User: The target is an AsnC family transcriptional regulator from Leucobacter: MSEVYVLDATDRRILEQLDVDARMPVAMLAHKLGLARGTVQARIDKMQAADVFRPHSARVKPAAFGRPVAAMVQVELDQHLISEAIQALASVPEVLECFAPAGDTDLLLRVVARDPDDLYRVSEEIRLCPGITRTSTSLFLRQVIPYRVTGMLRE

The starting antibody Fv is: VH: EVQLVESGGGLVQPDGSLRLSCAVSGYINIKHHTWNWIRQTPGKGLEWVASVSPRDRTNYNPSVKGRITISRDGSKNTFYLQMNSLRAEDTAVYYCAKMNVIKFRIMFDVWGQGTLVTVSS VL: DIQLTQSPSSLSASVGDRVTITCRASKSLLSDGINELNWYQQKPGRAPKLLIYAASNLYSGVPSRFSGSGSGTHFTLTISSLQPEDFATYYCQQLNLFTSTFGQGTKVEIK

Modelled complex:
Amino acid sequence: MSEVYVLDATDRRILEQLDVDARMPVAMLAHKLGLARGTVQARIDKMQAADVFRPHSARVKPAAFGRPVAAMVQVELDQHLISEAIQALASVPEVLECFAPAGDTDLLLRVVARDPDDLYRVSEEIRLCPGITRTSTSLFLRQVIPYRVTGMLRE
Amino acid sequence: EVQLVESGGGLVQPDGSLRLSCAVSGYINIKHHTWNWIRQTPGKGLEWVASVSPRDRTNYNPSVKGRITISRDGSKNTFYLQMNSLRAEDTAVYYCAKMNVIKFRIMFDVWGQGTLVTVSS
Amino acid sequence: DIQLTQSPSSLSASVGDRVTITCRASKSLLSDGINELNWYQQKPGRAPKLLIYAASNLYSGVPSRFSGSGSGTHFTLTISSLQPEDFATYYCQQLNLFTSTFGQGTKVEIK
């Protein structure tokens, strides 16, 4: 539980260079950063082994799958059917993420769809999953700030 | 109380086919759960083979992909493992197992007794 | 692919001994605050039986002498005072909603 790999300044400098050129050779990374090649390779290996990186597929924008419409779905559950609900929700490919937030909402889903009619279909598929007693869907009109971690790389 | 019983094991020739069944009893709707096959050999221990989840989503161990198909029949409270092009390394005891989620944590809570599949070498 | 390596492969112990088994993963099993690692006990001719889920949670009906600890890539199963019924093979398992891998097992035998 408590043992989470935390990036240090060296890790962040490596990642900044890889944001510029994802295919940058270790030798060039080492040269640009003033580090030994073995040090750079060991840091990359360590980050990979520590589950620092998401899978490559997580970099693909949903719009590239023809699903530019995004929404947030709040879910209320029958507590006796949580196992069934989670298993059913995991089977819906348009559900990208599912969170258990603090407060009155049992689950919070990030969903995507082809268009508003398709969002209605996805929302109905979610609502009909076992154990789901209520849903509330909020369509995103505009992504004001995109997902990114770049601000933390410069810390 | 949920119980799982495997059947359909036996002796089969190399490159042959076999279908295993897992009968599910108890008060449960099998369409709402993820069902798994796990196999066991003396040399390799336990090896997860395949799963079938709600909406018939399936996942397979790469070692068996293309030769093995998992499916279910909700009307019979049964799920299946179809094994084709069988090889000596497929000789194992095959277990079925039920996935459960407790406080968002995932485990196999109920297992069948196992059925032996022997592929004559 | 995730590989799980258990240590030791086998051990001999006496009733009353404290037994510790380790499981090492090739990649972190920590996913959003939850370690996706379970422990099972298996006796010859029988199906595996769940002991510990998510690294440290004792499953209902399992004796309190069993405990699990660890996070990320290193996990342990401890039996605080070995009983005659605890002589078995123990497996760690990585499991999420989509895939699973098992360790090779640790056999605990009577000394």

Where do they meet?

Reply: Mainly along the target's helix from Ile82 to Ser91, which all three heavy-chain (HC) CDR loops contact. They also reach target Ala100, Leu107, Glu125 and Pro130, while the light chain (LC) makes little contact. Numbering runs sequentially along each chain. All structures and outcomes here are computed predictions, untested by experiment.

User: Each candidate builds on the best design so far, the incumbent. What does HC P54L + LC N35Q + LC F98Y do?

Reply: It is predicted to diminish binding sharply. HC Pro54 rests against target Gln87 and Ala88, its backbone hydrogen-bonding to Ser91. LC Phe98 only grazes target Ala90, and LC Asn35 has no consistent partner. The candidate cannot be placed reliably on the target. Leucine may crowd the helix, but no single change can be blamed.

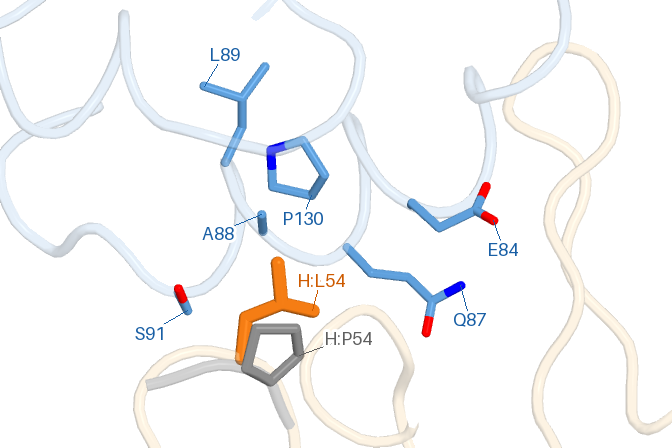
HC P54L is overlaid on the earlier pose near target Gln87, Ala88 and Ser91, with the old side chain gray, the new orange and target residues blue. In every panel, a dashed line is a polar contact in that particular model; the text follows the consensus of the predictions, so the two can differ.

User: What about HC R55S?

Reply: Predicted binding falls steeply, and no dependable pose remains. HC Arg55, in CDR-H2, lies against target Ser91 and forms a salt bridge with Glu125. Serine has neither the reach nor the charge for that bridge, which probably explains the loss.

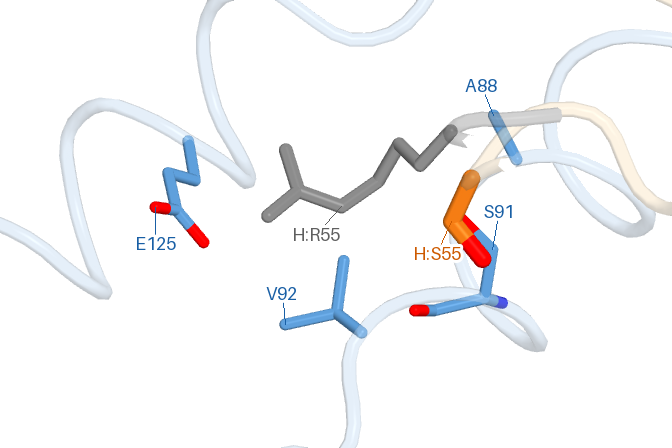
HC R55S is overlaid on the earlier pose near target Ser91 and Glu125.

User: And HC P54I + LC S28D?

Reply: This is predicted to diminish binding greatly, leaving the pose uncertain. Branched isoleucine may fit poorly where proline meets target Gln87 and Ala88. LC Ser28, in CDR-L1, skims target Ala49 and Asp51, so aspartate there could also bring charge repulsion.

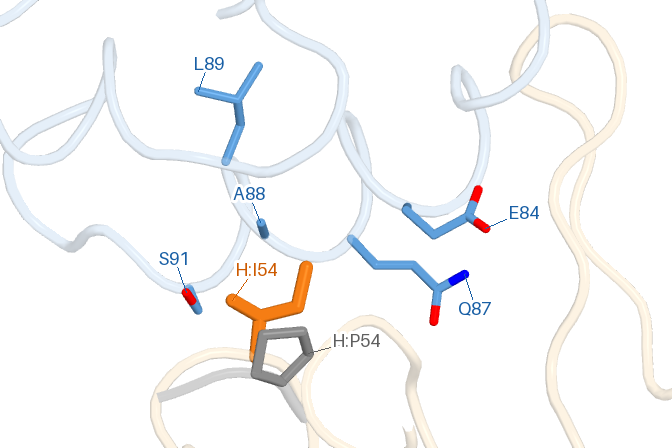
HC P54I is superimposed on the earlier pose beside target Gln87, Ala88 and Ser91.

User: How does HC H33Y fare?

Reply: It is predicted to diminish binding. HC His33, in CDR-H1, leans on target Glu84. Tyrosine's larger ring may not fit there, though its contacts cannot be assigned reliably.

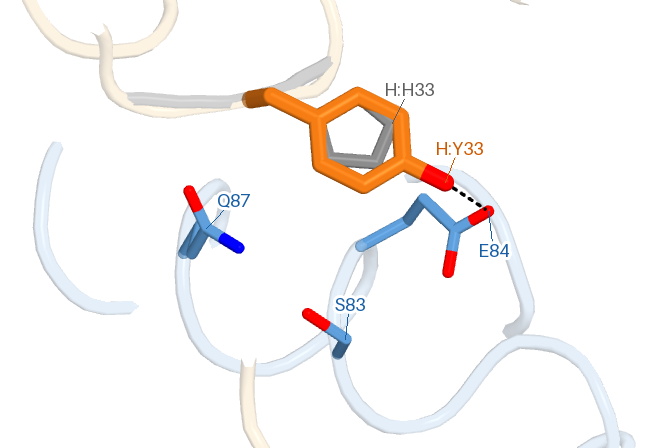
HC H33Y is shown with target Ser83, Glu84 and Gln87.

User: What happens with HC R55Y + HC N100Q?

Reply: Modelled binding drops heavily, with no settled pose. Tyrosine cannot keep arginine's salt bridge to target Glu125. HC Asn100, in CDR-H3, hydrogen-bonds to target Ser83, and glutamine's extra carbon may misplace the amide. Either or both could matter.

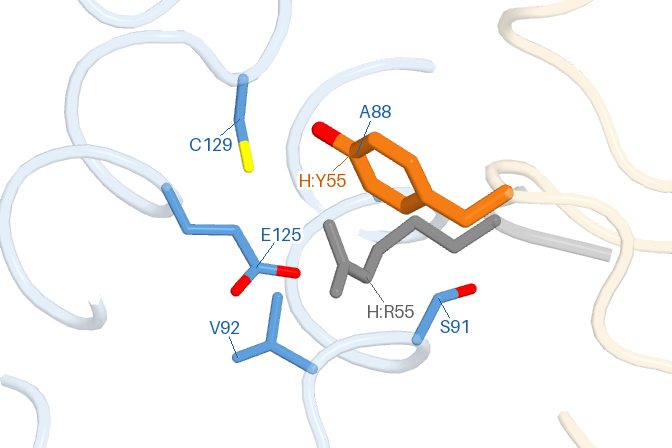
HC R55Y appears beside target Ser91, Val92 and Glu125.

User: And HC P54I + HC R57G?

Reply: The pair is predicted to diminish binding severely and yields no trustworthy pose. Besides replacing the proline against the helix, it removes the HC Arg57 side chain, which hydrogen-bonds to the backbone of target Ala90. Both changes might loosen CDR-H2.

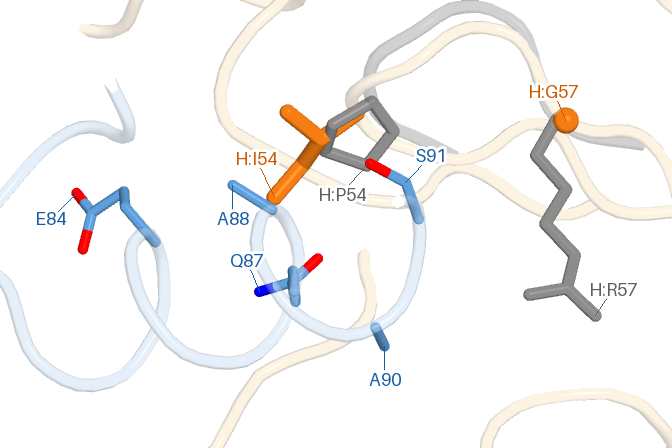
HC P54I + HC R57G is overlaid on the earlier pose near target Gln87, Ala90 and Ser91.

User: What about HC N100Y alone?

Reply: A large loss of binding is predicted, and the antibody's placement becomes unclear. A bulky ring probably cannot reproduce the small amide's hydrogen bond to target Ser83.

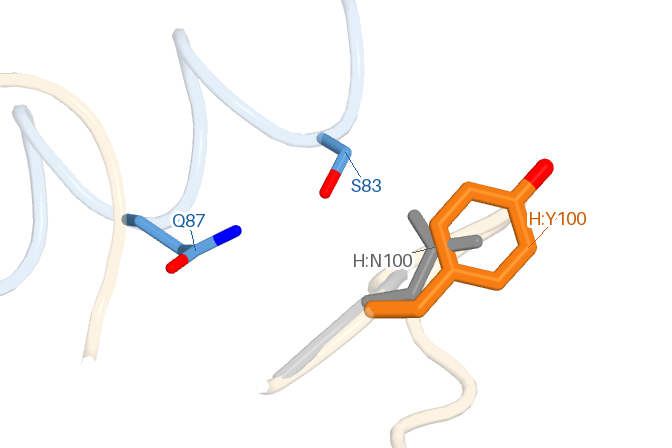
HC N100Y is superimposed on the earlier pose beside target Ser83 and Gln87.

User: What does HC F104I do?

Reply: It is predicted to diminish binding markedly. HC Phe104, in CDR-H3, covers a hydrophobic patch of target Ile82, Ile86, Ala100 and Leu107. Isoleucine is also nonpolar but gives no reliable pose, suggesting that the ring's reach and flat face matter.

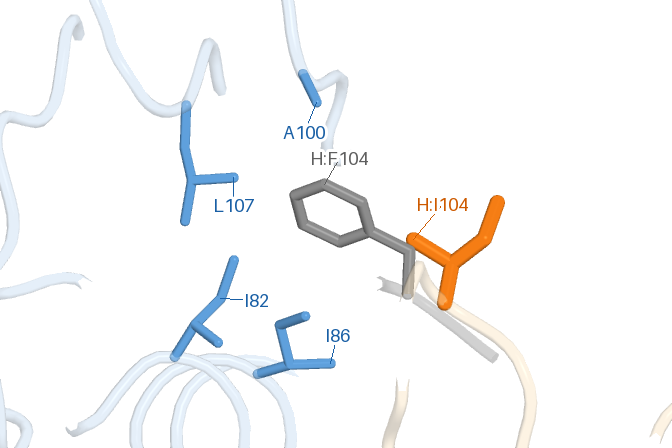
HC F104I is shown with target Ile82, Ile86, Ala100 and Leu107.

User: And HC T34I + HC R55S + LC S28N?

Reply: Expected binding is far weaker, so the starting design remains the incumbent. HC Thr34 hydrogen-bonds to target Gln87 through both backbone and side chain, and isoleucine lacks the hydroxyl. However, the pose is unresolved and HC R55S was very damaging alone, so this says little about the other two changes.

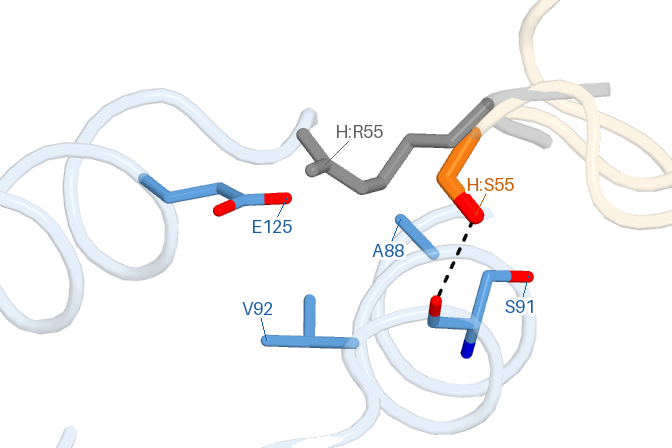
HC R55S appears with target Ala88, Ser91, Val92 and Glu125.

User: How does LC S28Y fare?

Reply: It is predicted to boost binding greatly and becomes the incumbent. Where serine only brushed target Ala49 and Asp51, tyrosine lies against Glu3, Val4, Tyr5, Ala50 and Asp51. The ring seems to fill a gap, giving a second foothold away from the main helix. Elsewhere, HC Arg57 gains packing and a hydrogen bond with target Ser91, and the HC Met99 backbone bonds to target Gln87.

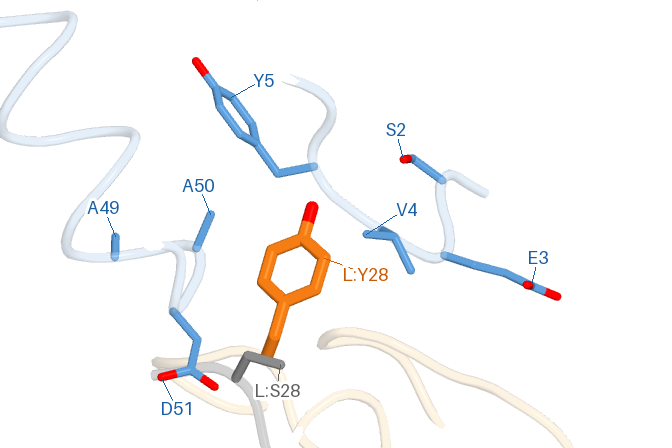
LC S28Y is shown with target Glu3, Val4, Tyr5, Ala50 and Asp51.

User: What about HC H32E?

Reply: Predicted binding is essentially unchanged, so the incumbent stays. Like histidine, glutamate touches target Glu84 and Pro130, but it puts a negative charge beside Glu84. The HC Met99 backbone bond disappears, while LC Asp32 trades an unfavorable approach to target Asp51 for a salt bridge with target Arg54. These effects may cancel.

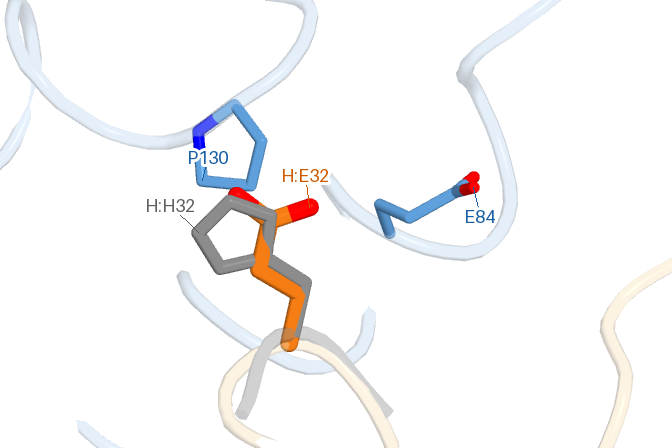
HC H32E appears beside target Glu84 and Pro130.

User: And HC H33N + HC M99L?

Reply: Together they are predicted to boost binding, and both join LC S28Y in the incumbent. HC Asn33 exchanges histidine's contact with target Glu84 for a hydrogen bond to Gln87. HC Leu99 still touches that glutamine, without methionine's backbone bond. Hydrogen bonds also form from HC Tyr27 to target Glu84 and, as at the start, from the HC Pro54 backbone to target Ser91. These polar gains may outweigh some lost packing on target Ile82, Ile86 and Ala90, though neither change can be credited separately.

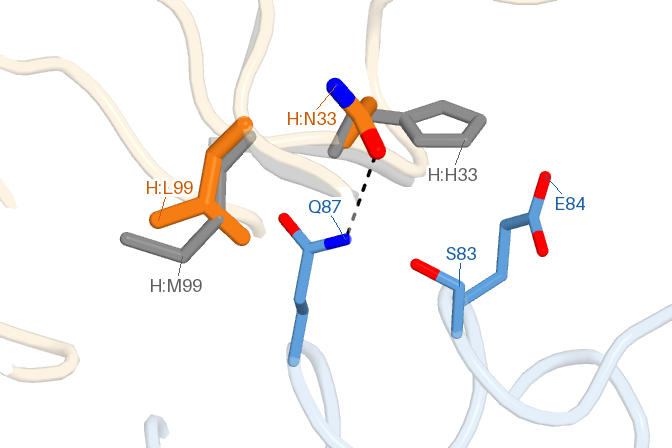
HC H33N + HC M99L is shown with target Ser83, Glu84 and Gln87.

User: What happens with HC R57L + HC F104Y + HC R105K?

Reply: A boost in binding is predicted, and all three carry forward. HC Leu57 touches target Ser91 as arginine did. HC Tyr104 keeps a ring against target Ile86 and Ala100, gaining Ile82 and losing Leu107. Neither residue at HC position 105 contacts the target consistently. Elsewhere, HC Arg55 hydrogen-bonds to target Ser91, LC Leu97 meets target Ile86, and LC Asp32 leaves target Asp51 to pair with Arg54. The benefit may be partly indirect and cannot be assigned to one change.

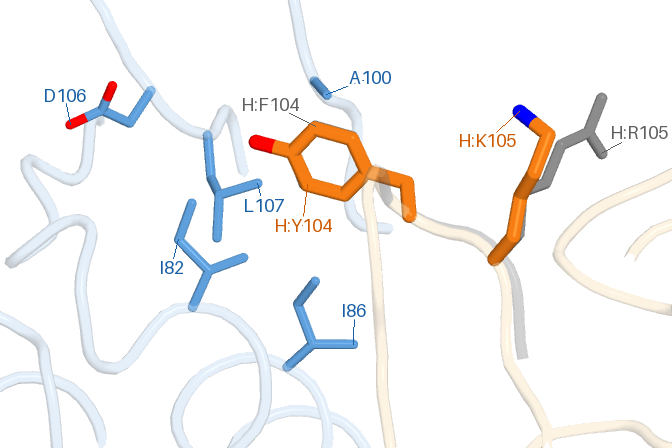
HC F104Y + HC R105K appears with target Ile82, Ile86, Ala100 and Leu107.

User: And HC H32Y + HC P54V?

Reply: This candidate is predicted to diminish binding, so the incumbent holds. Tyrosine retains contact with target Glu84 and Pro130. Valine still meets target Gln87 and Ala88 but loses the backbone bond to Ser91. LC Ser71 also loses its bond to target Glu3's backbone, and LC Leu97 its contact with target Ile86. Proline's rigidity may position CDR-H2, although tyrosine could share the blame.

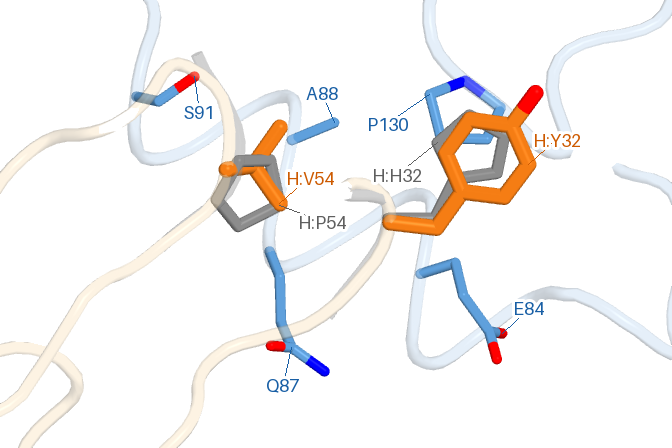
HC H32Y + HC P54V is shown with target Glu84, Gln87, Ala88, Ser91 and Pro130.

User: Which design is best overall?

Reply: The one carrying LC S28Y + HC H33N + HC M99L + HC R57L + HC F104Y + HC R105K. It has a confidently modelled interface and is predicted to bind far better than the start.

Its sequence is: VH: EVQLVESGGGLVQPDGSLRLSCAVSGYINIKHNTWNWIRQTPGKGLEWVASVSPRDLTNYNPSVKGRITISRDGSKNTFYLQMNSLRAEDTAVYYCAKLNVIKYKIMFDVWGQGTLVTVSS VL: DIQLTQSPSSLSASVGDRVTITCRASKYLLSDGINELNWYQQKPGRAPKLLIYAASNLYSGVPSRFSGSGSGTHFTLTISSLQPEDFATYYCQQLNLFTSTFGQGTKVEIK

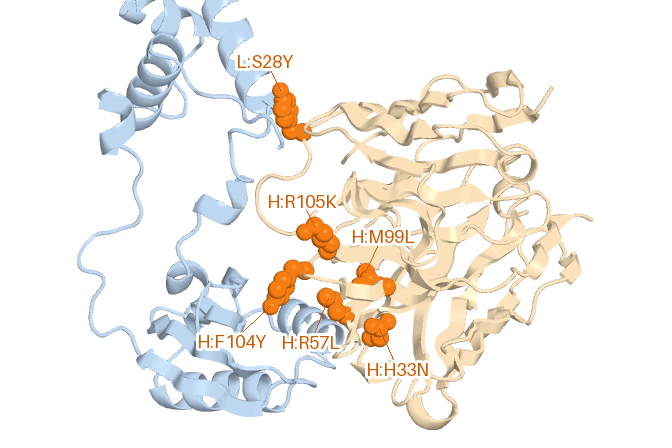
The final complex shows the target in pale blue and the binder in pale orange, with side chains that differ from the start as orange spheres.

User: What does this target want from a binder?

Reply: The predictions favor compact polar side chains along its helix: HC Asn33 and Thr34 for target Gln87, and HC Asn100 for target Ser83. They favor a long, positive side chain at HC position 55 for target Glu125, and an aromatic ring at HC position 104 for the patch around target Ile86. The clearest single gain is LC Tyr28, which finishes against target Ala50 and Asp51, near the salt bridge from LC Asp32 to target Arg54.

They argue against removing HC Arg55's charge, swapping the ring at HC position 104 for isoleucine, or putting tyrosine at HC position 33 or 100. HC Pro54 also looks worth keeping: every candidate replacing it fares worse, though always alongside other changes.